Student: Which surface of the target does this binder cover?

Tutor: The target is Immunity protein 50 of a Pseudomonas polymorphic toxin system. The minibinder lays its second and fourth helices across several strands, a neighboring helical patch and the loops around them. All the complexes here are computer models, and the binding outcomes are predictions drawn from them, not measurements.

Student: The target sequence is: MKHWNDLDGTIFFNKLFKQPVEIGKAYIHSLRIENDNNDLGIGFDIPEFPECLPEKWKDKGYNACRIGLTCSEISDLKIINLPIREVFLITIKQENEYFFLAAKSKNASIEFKTRWLSLSGPSVYMNCPGPEDYDWSDEI

The starting binder, our first parent, is: SKLEKAAEKFKELLRKIKEAKSPNENKEIKEALEEFEKEVGGVDIKDPGLKEFVKEIIEEGKKLLKKYPNVSALIKELINFGNNMLEFIP

Co-folded model of the target and the binder:
């Protein structure tokens, strides 16, 4: 899959951007595993910011955009390290009825297979970066 | 109206969630959720009943989440959709 827009759950996402937004670098701020339900949630910030803001978001000083993935019927979950404050390169491949997600950084990786995959969010907020904030230019 | 059609789709979605017994039924629920989301997305954001309907979606979703953990991911998607719709309504 090439764009976030290609996923299910993108009705709002599609209204916010003038052009399709490529899947690529993301800062992962949350990972939630609900193993009894075979569910997984990933939350991340993307480097893009919405161009077509709803009225409620205008003139608020917002500068950061969050999205997430809601995954059901997951398998083959592998997590290597879970470092704080790292940018990951995200890839999503669809093969038959399944999706294969890989998130890789300098020091960590998250990989899994999921049958159901949908985009959650988007939301916007004011990110007040400190000296340890995101480095979108990092080589991965 | 488009709002009334969306309300009918919501009732159908709720019924499917409450009757789900197997993983195969999650596909039907996912499809019903997608159809519902498209129907609500087509409602004029200035429709005077939309805001209250979206609040109902969120409230019902929260109740369902407590009662039907077997489809929690799909219910969370429903709640997220409702919260996003609320951001677009004036």
């Amino acid at each position: 899959m090439k764009h976030w827009n290609d996923l299910d759950g993108t009705i709002f996402f599609n209204k916010l951007f003038k052009q399709p937004v490529e899947i690529g670098k993301a800062y992962i701020h949350s990972l939630r595993i609900e193993n009894d339900n075979n569910d997984l949630g990933i939350g991340f910030d993307i480097p893009e910011f919405p161009e077509c803001l709803p009225e409620k978001w205008k003139d608020k000083g917002y500068n950061a955009c969050r999205i997430g993935l809601t995954c059901s019927e997951i398998s083959d979950l592998k997590i290597i390290n879970l470092p704080i404050r790292e940018v990951f390169l995200i890839t999503i491949k669809q093969e038959n009825e399944y999706f294969f997600l890989a998130a890789k950084s300098k020091n960590a990786s998250i990989e899994f297979k999921t049958r159901w995959l949908s985009l959650s969010g988007p939301s916007v907020y004011m990110n007040c970066p400190g000296p340890e904030d995101y480095d979108w230019s990092d080589e991965i | 109206s488009k709002l009334e059609k969306a309300a009918e789709k919501f009732k159908e979605l709720l019924r499917k969630i409450k009757e789900a017994k197997s993983p195969n039924e999650n596909k039907e629920i996912k499809e019903a959720l997608e159809e519902f989301e498209k129907e609500v997305g087509g409602v004029d954001i200035k429709d005077p009943g939309l805001k209250e309907f979206v609040k109902e979606i969120i409230e019902e979703g929260k109740k369902l989440l407590k009662k039907y953990p077997n489809v929690s991911a799909l219910i969370k998607e429903l709640i997220n959709f409702g919260n996003n719709m609320l951001e677009f309504i004036p």

Each candidate mutates the parent, the best binder so far. Take methionine in place of Lys30 and Ala73, alanine in place of Lys76 and valine in place of Glu77. Lys30 rests on target Asp8 and Trp116, Ala73 grazes the strands, Lys76 pairs with target Glu34, and Glu77 hydrogen-bonds to target Ser118. Is predicted binding tighter?

Tutor: No, about as tight, so the parent stays. Met73 settles against target Glu34, Asp39, Leu40 and Thr70, Val77 meets Thr70, and Met30 keeps Trp116. The new packing may offset the lost salt bridge and hydrogen bonds.

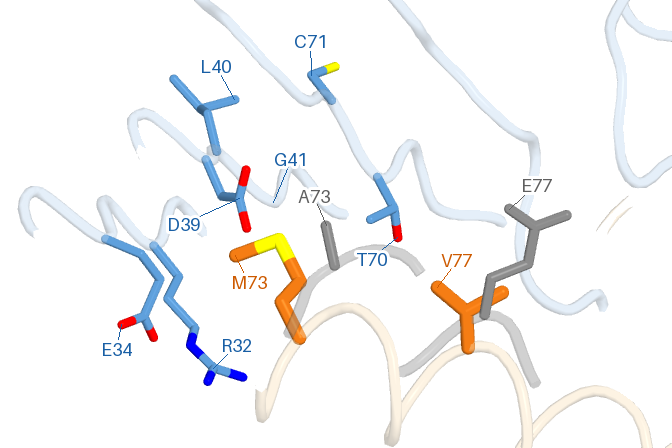
Methionine in place of Ala73 and valine in place of Glu77 near target Asp39 and Thr70, with old side chains gray, new ones orange and target residues blue. Dashes in these pictures mark polar contacts in a single prediction; a bond that most other predictions lack is treated as absent in the text.

Student: With glutamine in place of Asn70, a loop residue without lasting target contact, how does the candidate compare?

Tutor: It is predicted to bind comparably and is not kept. Glutamine makes no lasting contact either, so the longer amide probably adds nothing.

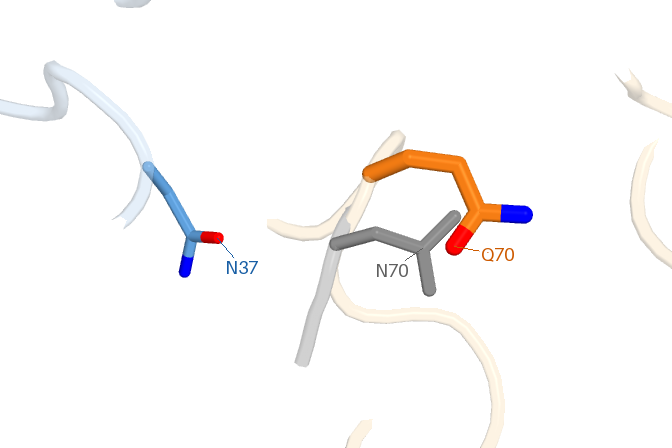
Glutamine in place of Asn70, near target Asn37.

Student: Consider lysine in place of Pro23, serine in place of Gly41 and methionine in place of Phe88. Pro23 and Gly41, in the second helix, brush target Glu73 and Lys15 respectively. Phe88, in the fourth, lies against target Phe12, Lys15, Leu16 and Pro54. Better, worse or a tie?

Tutor: Better, by prediction, and this becomes the parent. Lys23 hydrogen-bonds to target Ser72 and the Asn37 backbone and leans on Glu73. Ser41 skims target Ile11 and Lys15, while Met88 keeps Phe12 and Pro54. Lysine's reach may help, but the three mutations cannot be credited separately.

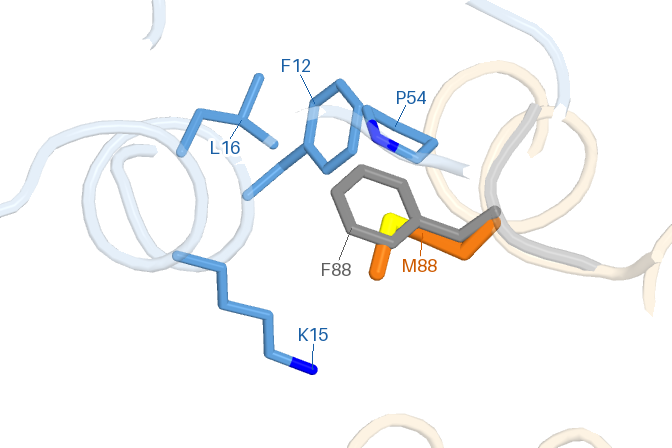
Methionine in place of Phe88, beside target Phe12, Lys15, Leu16 and Pro54.

Student: What is the net effect of tyrosine in place of Asn26, which sits in the second helix against target Trp116?

Tutor: A large predicted gain, giving a new parent. Tyr26 touches both Trp116 and target Ser72. An aromatic ring probably covers the tryptophan's flat surface better than a small amide does.

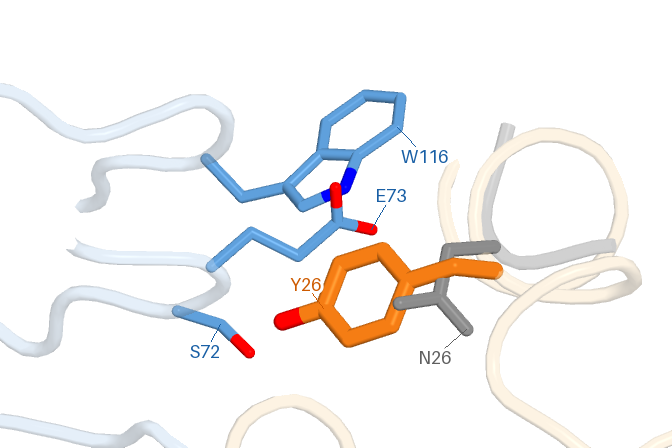
Tyrosine in place of Asn26, with target Ser72, Glu73 and Trp116.

Student: One helical turn along, Lys30 touches target Trp116 and now forms a salt bridge with target Asp8. Is binding worse or better with phenylalanine in place of Lys30?

Tutor: Much worse in the model, so lysine stays. The ring meets target Asp8 and Ser118 but leaves Trp116, and binder Glu77 loses its bond to Ser118. Losing the charge pair probably hurts. Methionine here was part of a tie, but that earlier parent lacked this bridge.

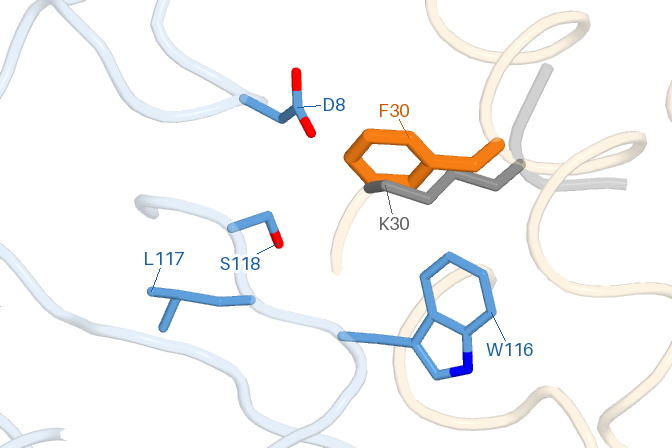
Phenylalanine in place of Lys30, among target Asp8, Trp116 and Ser118.

Student: With aspartate in place of Gly49, which lies in the third helix, clear of the target, does the candidate retain less affinity?

Tutor: No, predicted affinity is about the same, and the parent stands. The added charge also stays off the interface, which likely explains why.

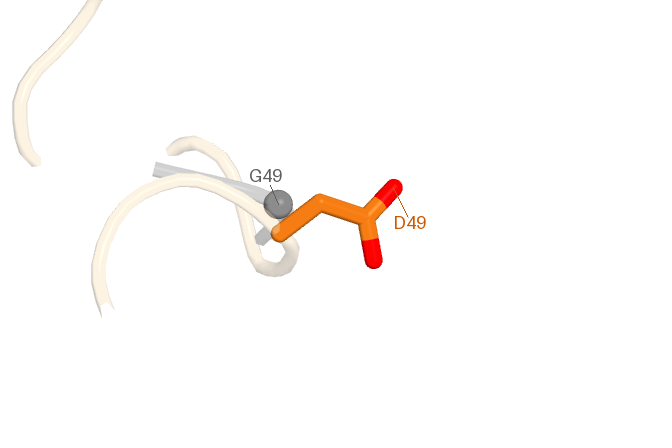
Aspartate in place of Gly49, with no target residue close enough to draw.

Student: Take threonine in place of Val54, glutamine in place of Phe81 and asparagine in place of Glu87. The first two have no persistent target contact in this parent, while Glu87 touches and hydrogen-bonds to target Trp57. Does this bind more tightly?

Tutor: No, it is expected to bind less tightly and is dropped. Gln81 reaches target Phe12 and the Gly9 backbone, Asn87 holds Trp57 only by a backbone bond, and Thr54 stays away. Making two hydrophobic residues polar might also weaken the binder's own packing, though no one mutation is isolated.

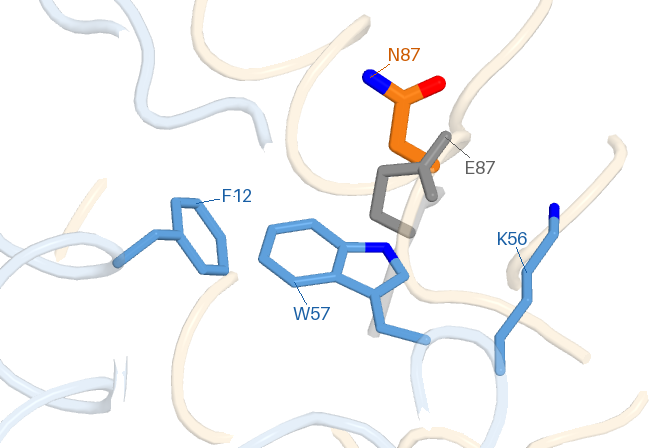
Asparagine in place of Glu87, near target Phe12, Lys56 and Trp57.

Student: Now lysine in place of Pro69 and glutamate in place of Asn84. Pro69, in a loop, grazes target Asn37. Asn84, in the fourth helix, touches target Phe12 and bonds to the Gly121 backbone. How does this compare?

Tutor: It binds better in the prediction, and both mutations carry forward. The new residues make the same contacts as the old, and binder Asn80 even loses its bond to Gly121, so the contacts do not explain the gain.

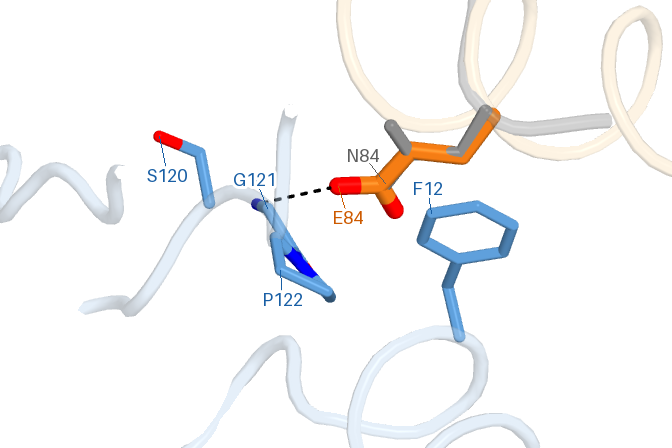
Glutamate in place of Asn84, by target Phe12, Ser120 and Gly121.

Student: Consider valine in place of Lys30, arginine in place of Lys38, tyrosine in place of Ser41 and asparagine in place of Glu87. Lys30 holds target Asp8 and Trp116, Lys38 and Ser41 skim target Ile11, and Glu87 holds target Trp57. Better, worse or a tie?

Tutor: Worse by a wide predicted margin, so none is kept. Tyr41 lies on target Ile11 and Lys15, and Asn87 preserves the Trp57 contacts, but Val30 and Arg38 lose touch. The missing Asp8 salt bridge is a plausible cause.

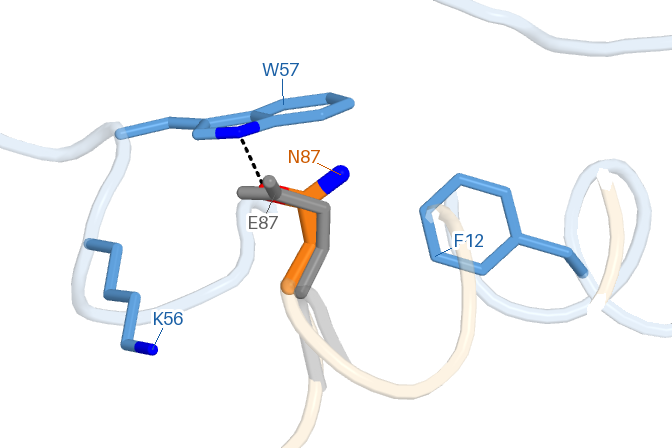
Asparagine in place of Glu87, with target Lys56 and Trp57.

Student: What is the net effect of alanine in place of Lys30, arginine in place of Lys38 and isoleucine in place of Pro90? The lysines sit as before, and the terminal proline brushes target Lys56.

Tutor: A large predicted loss, leaving the parent unchanged. The model finds no reliable placement for this binder, so its contacts cannot be read. The result fits a need for Lys30, but Arg38 is also common to both recent losses.

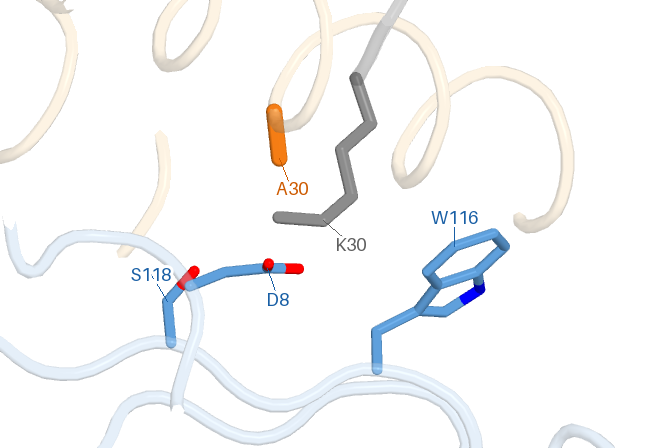
Alanine in place of Lys30, overlaid on the parent's pose near target Asp8 and Trp116.

Student: Take asparagine in place of both Tyr26 and Glu84. Tyr26 covers target Ser72 and Trp116, and Glu84 meets target Phe12 and Gly121. Is binding worse or better?

Tutor: Far worse, as modeled, so the parent stays. Asn84 makes the same contacts, while Asn26 keeps Trp116 but loses Ser72. Removing the ring undoes a large gain and probably matters, though position 84 may contribute.

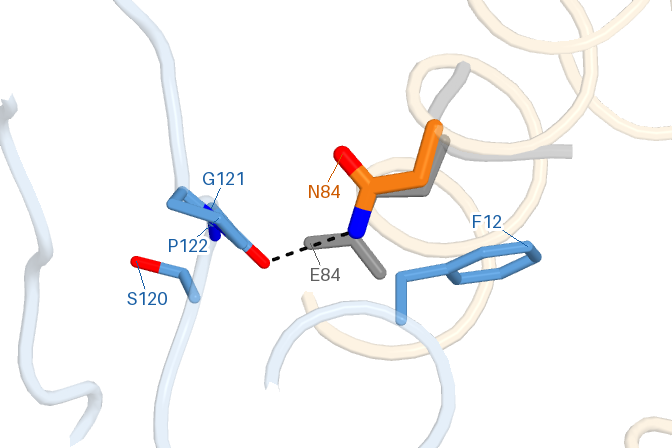
Asparagine in place of Glu84, beside target Phe12 and Gly121.

Student: Now methionine in place of Gly82 and threonine in place of Glu84. Gly82, in the fourth helix, makes no regular target contact, and Glu84 sits as before. Does this retain less affinity?

Tutor: Yes, much less is predicted, and it is dropped. The model cannot place it with any certainty. Methionine might crowd the binder's helices where glycine fitted, but this pair alone cannot separate the causes.

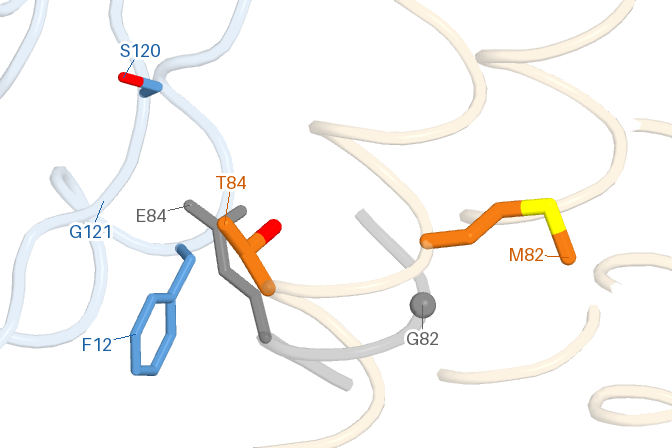
Threonine in place of Glu84 and methionine in place of Gly82, with target Phe12 and Gly121.

Student: Consider glutamate in place of Gly42, alanine in place of Gly61, proline in place of Lys69 and threonine in place of Glu84. Both helical glycines are off the interface, Lys69 grazes target Asn37, and Glu84 meets target Phe12 and Gly121. Is binding tighter?

Tutor: Yes, tighter in the prediction, making this the parent. Thr84 keeps those contacts and also nestles against Gly121, while the other three stay off the target. The pose shifts: binder Lys23 trades its earlier bonds for a salt bridge with target Glu73, Ser41 settles on target Ile11, and Ala73 on target Trp116. Replacing glycines may also steady the helices. Credit cannot be divided, but threonine is evidently tolerated, which casts suspicion on Met82 in the previous candidate.

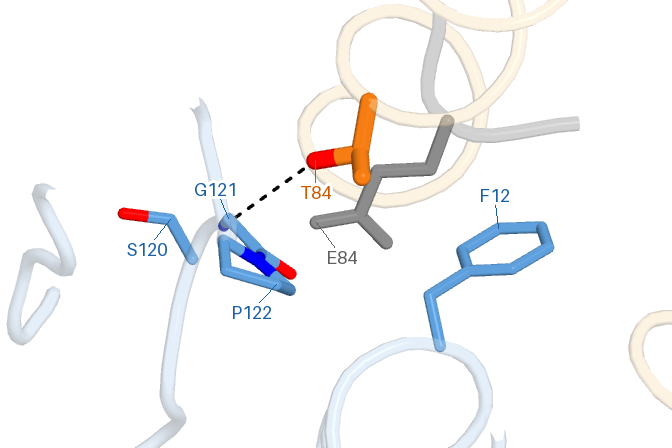
Threonine in place of Glu84, near target Phe12, Gly121 and Pro122.

Student: Ser41 now rests on target Ile11 and Phe12. With lysine in place of Ser41, how does binding compare?

Tutor: It is predicted to be worse, so serine stays. Lysine keeps Ile11 but exchanges Phe12 for target Lys15. A small residue may fit here better than a long one that brings like charges together.

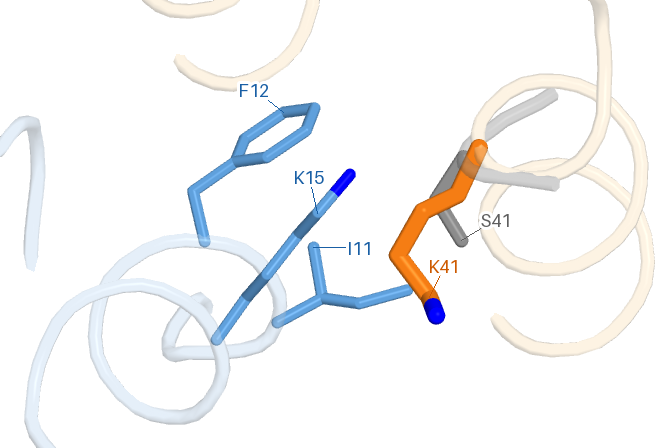
Lysine in place of Ser41, with target Ile11, Phe12 and Lys15.

Student: Take glutamate in place of Lys27, leucine in place of Glu77, isoleucine in place of Phe81 and asparagine in place of Thr84. Lys27 has no firm target contact. On the target, Glu77 meets Gly9 and Ser118, Phe81 now covers Ile11 and Phe12, and Thr84 meets Phe12 and Gly121. Better, worse or a tie?

Tutor: Much worse, by prediction, and not kept. Glu27 stays clear, Leu77 touches only target Asp8, Ile81 scarcely reaches Phe12, and Asn84 merely rests on Gly121. The fourth helix loses backbone hydrogen bonds and hydrophobic cover together, which probably accounts for it.

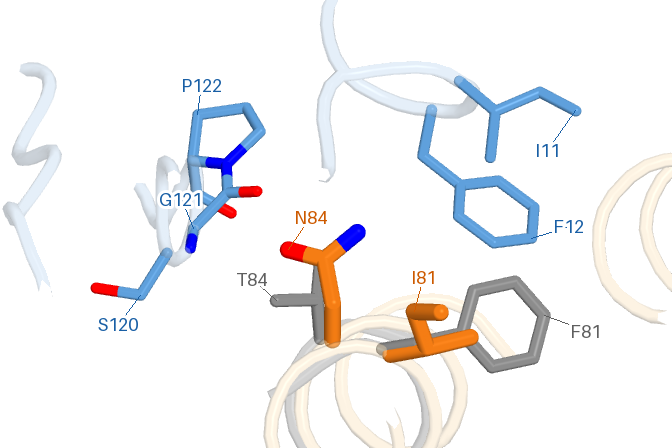
Asparagine in place of Thr84 and isoleucine in place of Phe81, near target Ile11, Phe12 and Gly121.

Student: Consider methionine in place of Tyr26, tryptophan in place of Ala73, arginine in place of Lys76 and isoleucine in place of Phe81. Tyr26 and Ala73 touch target Trp116, Lys76 engages target Asp39, Thr70 and Ser72, and Phe81 sits as before. What is the net effect?

Tutor: A predicted loss, so the parent stands. Met26 keeps Trp116, and Trp73 spreads over target Thr70, Ser72 and Trp116. Arg76 pairs with target Glu34 but approaches the like-charged target Arg32, and Ile81 again falls short of Phe12. The added bulk apparently cannot repay what is given up.

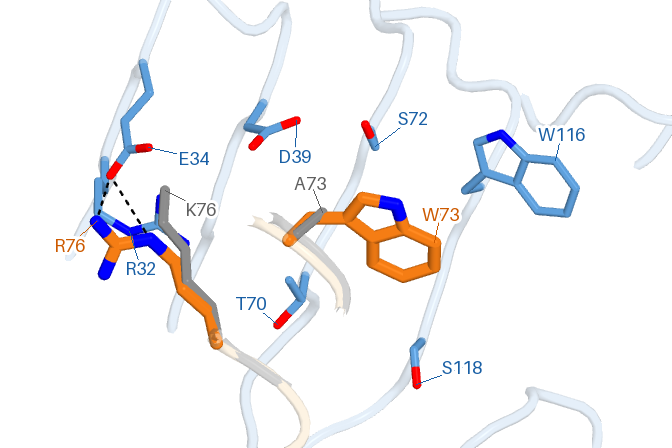
Tryptophan in place of Ala73 and arginine in place of Lys76, with the parent overlaid on the new pose near target Arg32, Glu34, Thr70 and Trp116.

Student: Take alanine in place of Tyr26, on target Trp116, and asparagine in place of Thr84, on target Phe12 and Gly121. Is binding worse or better?

Tutor: Far worse in the model, and it is dropped. Ala26 still touches Trp116, and Asn84 keeps Phe12 and the Gly121 bond, but binder Ser41 and Phe81 lose target Ile11. A methyl group probably cannot replace the ring, though both mutations may contribute.

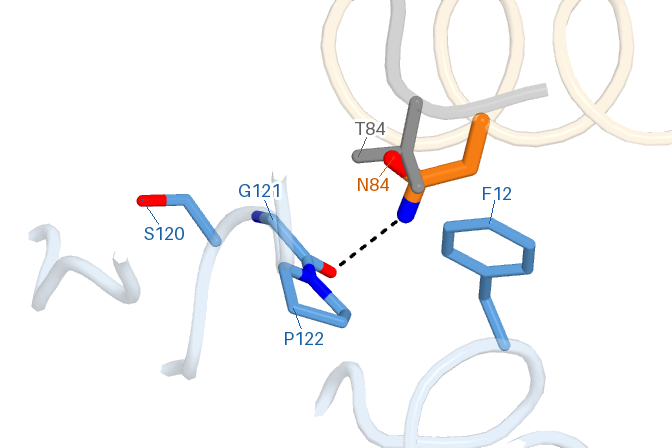
Asparagine in place of Thr84, by target Phe12, Ser120 and Gly121.

Student: Which design is best overall?

Tutor: The current parent, carrying Lys23, Tyr26, Ser41, Glu42, Ala61, Thr84 and Met88. Its interface is modeled with confidence, and it is predicted to bind far better than the start.

Its sequence is: SKLEKAAEKFKELLRKIKEAKSKNEYKEIKEALEEFEKEVSEVDIKDPGLKEFVKEIIEEAKKLLKKYPNVSALIKELINFGNTMLEMIP

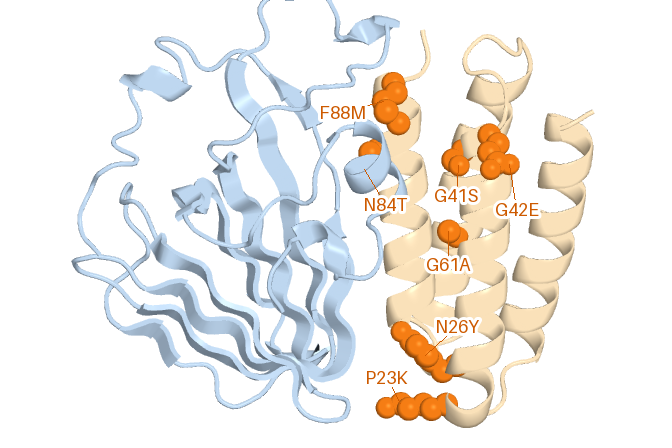
The final complex, with the target pale blue, the binder pale orange and side chains that differ from the start as orange spheres.

Student: So what does this target want from a binder?

Tutor: On the binder's second helix, the predictions most clearly favor an aromatic ring at 26 over target Trp116, lysine at 30 beside target Asp8, and a small residue at 41 against target Ile11 and Phe12. Lys23 adds a charge pair with target Glu73.

For the fourth helix, the evidence comes from combined mutations and is less certain. The favored design covers target Phe12 with Phe81, Thr84, Met85 and Met88. Its Lys76 pairs with target Asp39, while Glu77, Asn80 and Thr84 hydrogen-bond to target Gly9, Thr70 and Gly121 respectively. Backbone bonds from Glu87 and Ile89 hold the target's Lys56 and Trp57 region.

The predictions argue against shrinking Tyr26, breaking the Lys30 salt bridge or putting lysine at 41, and more tentatively against replacing Phe81 or adding bulk at 82.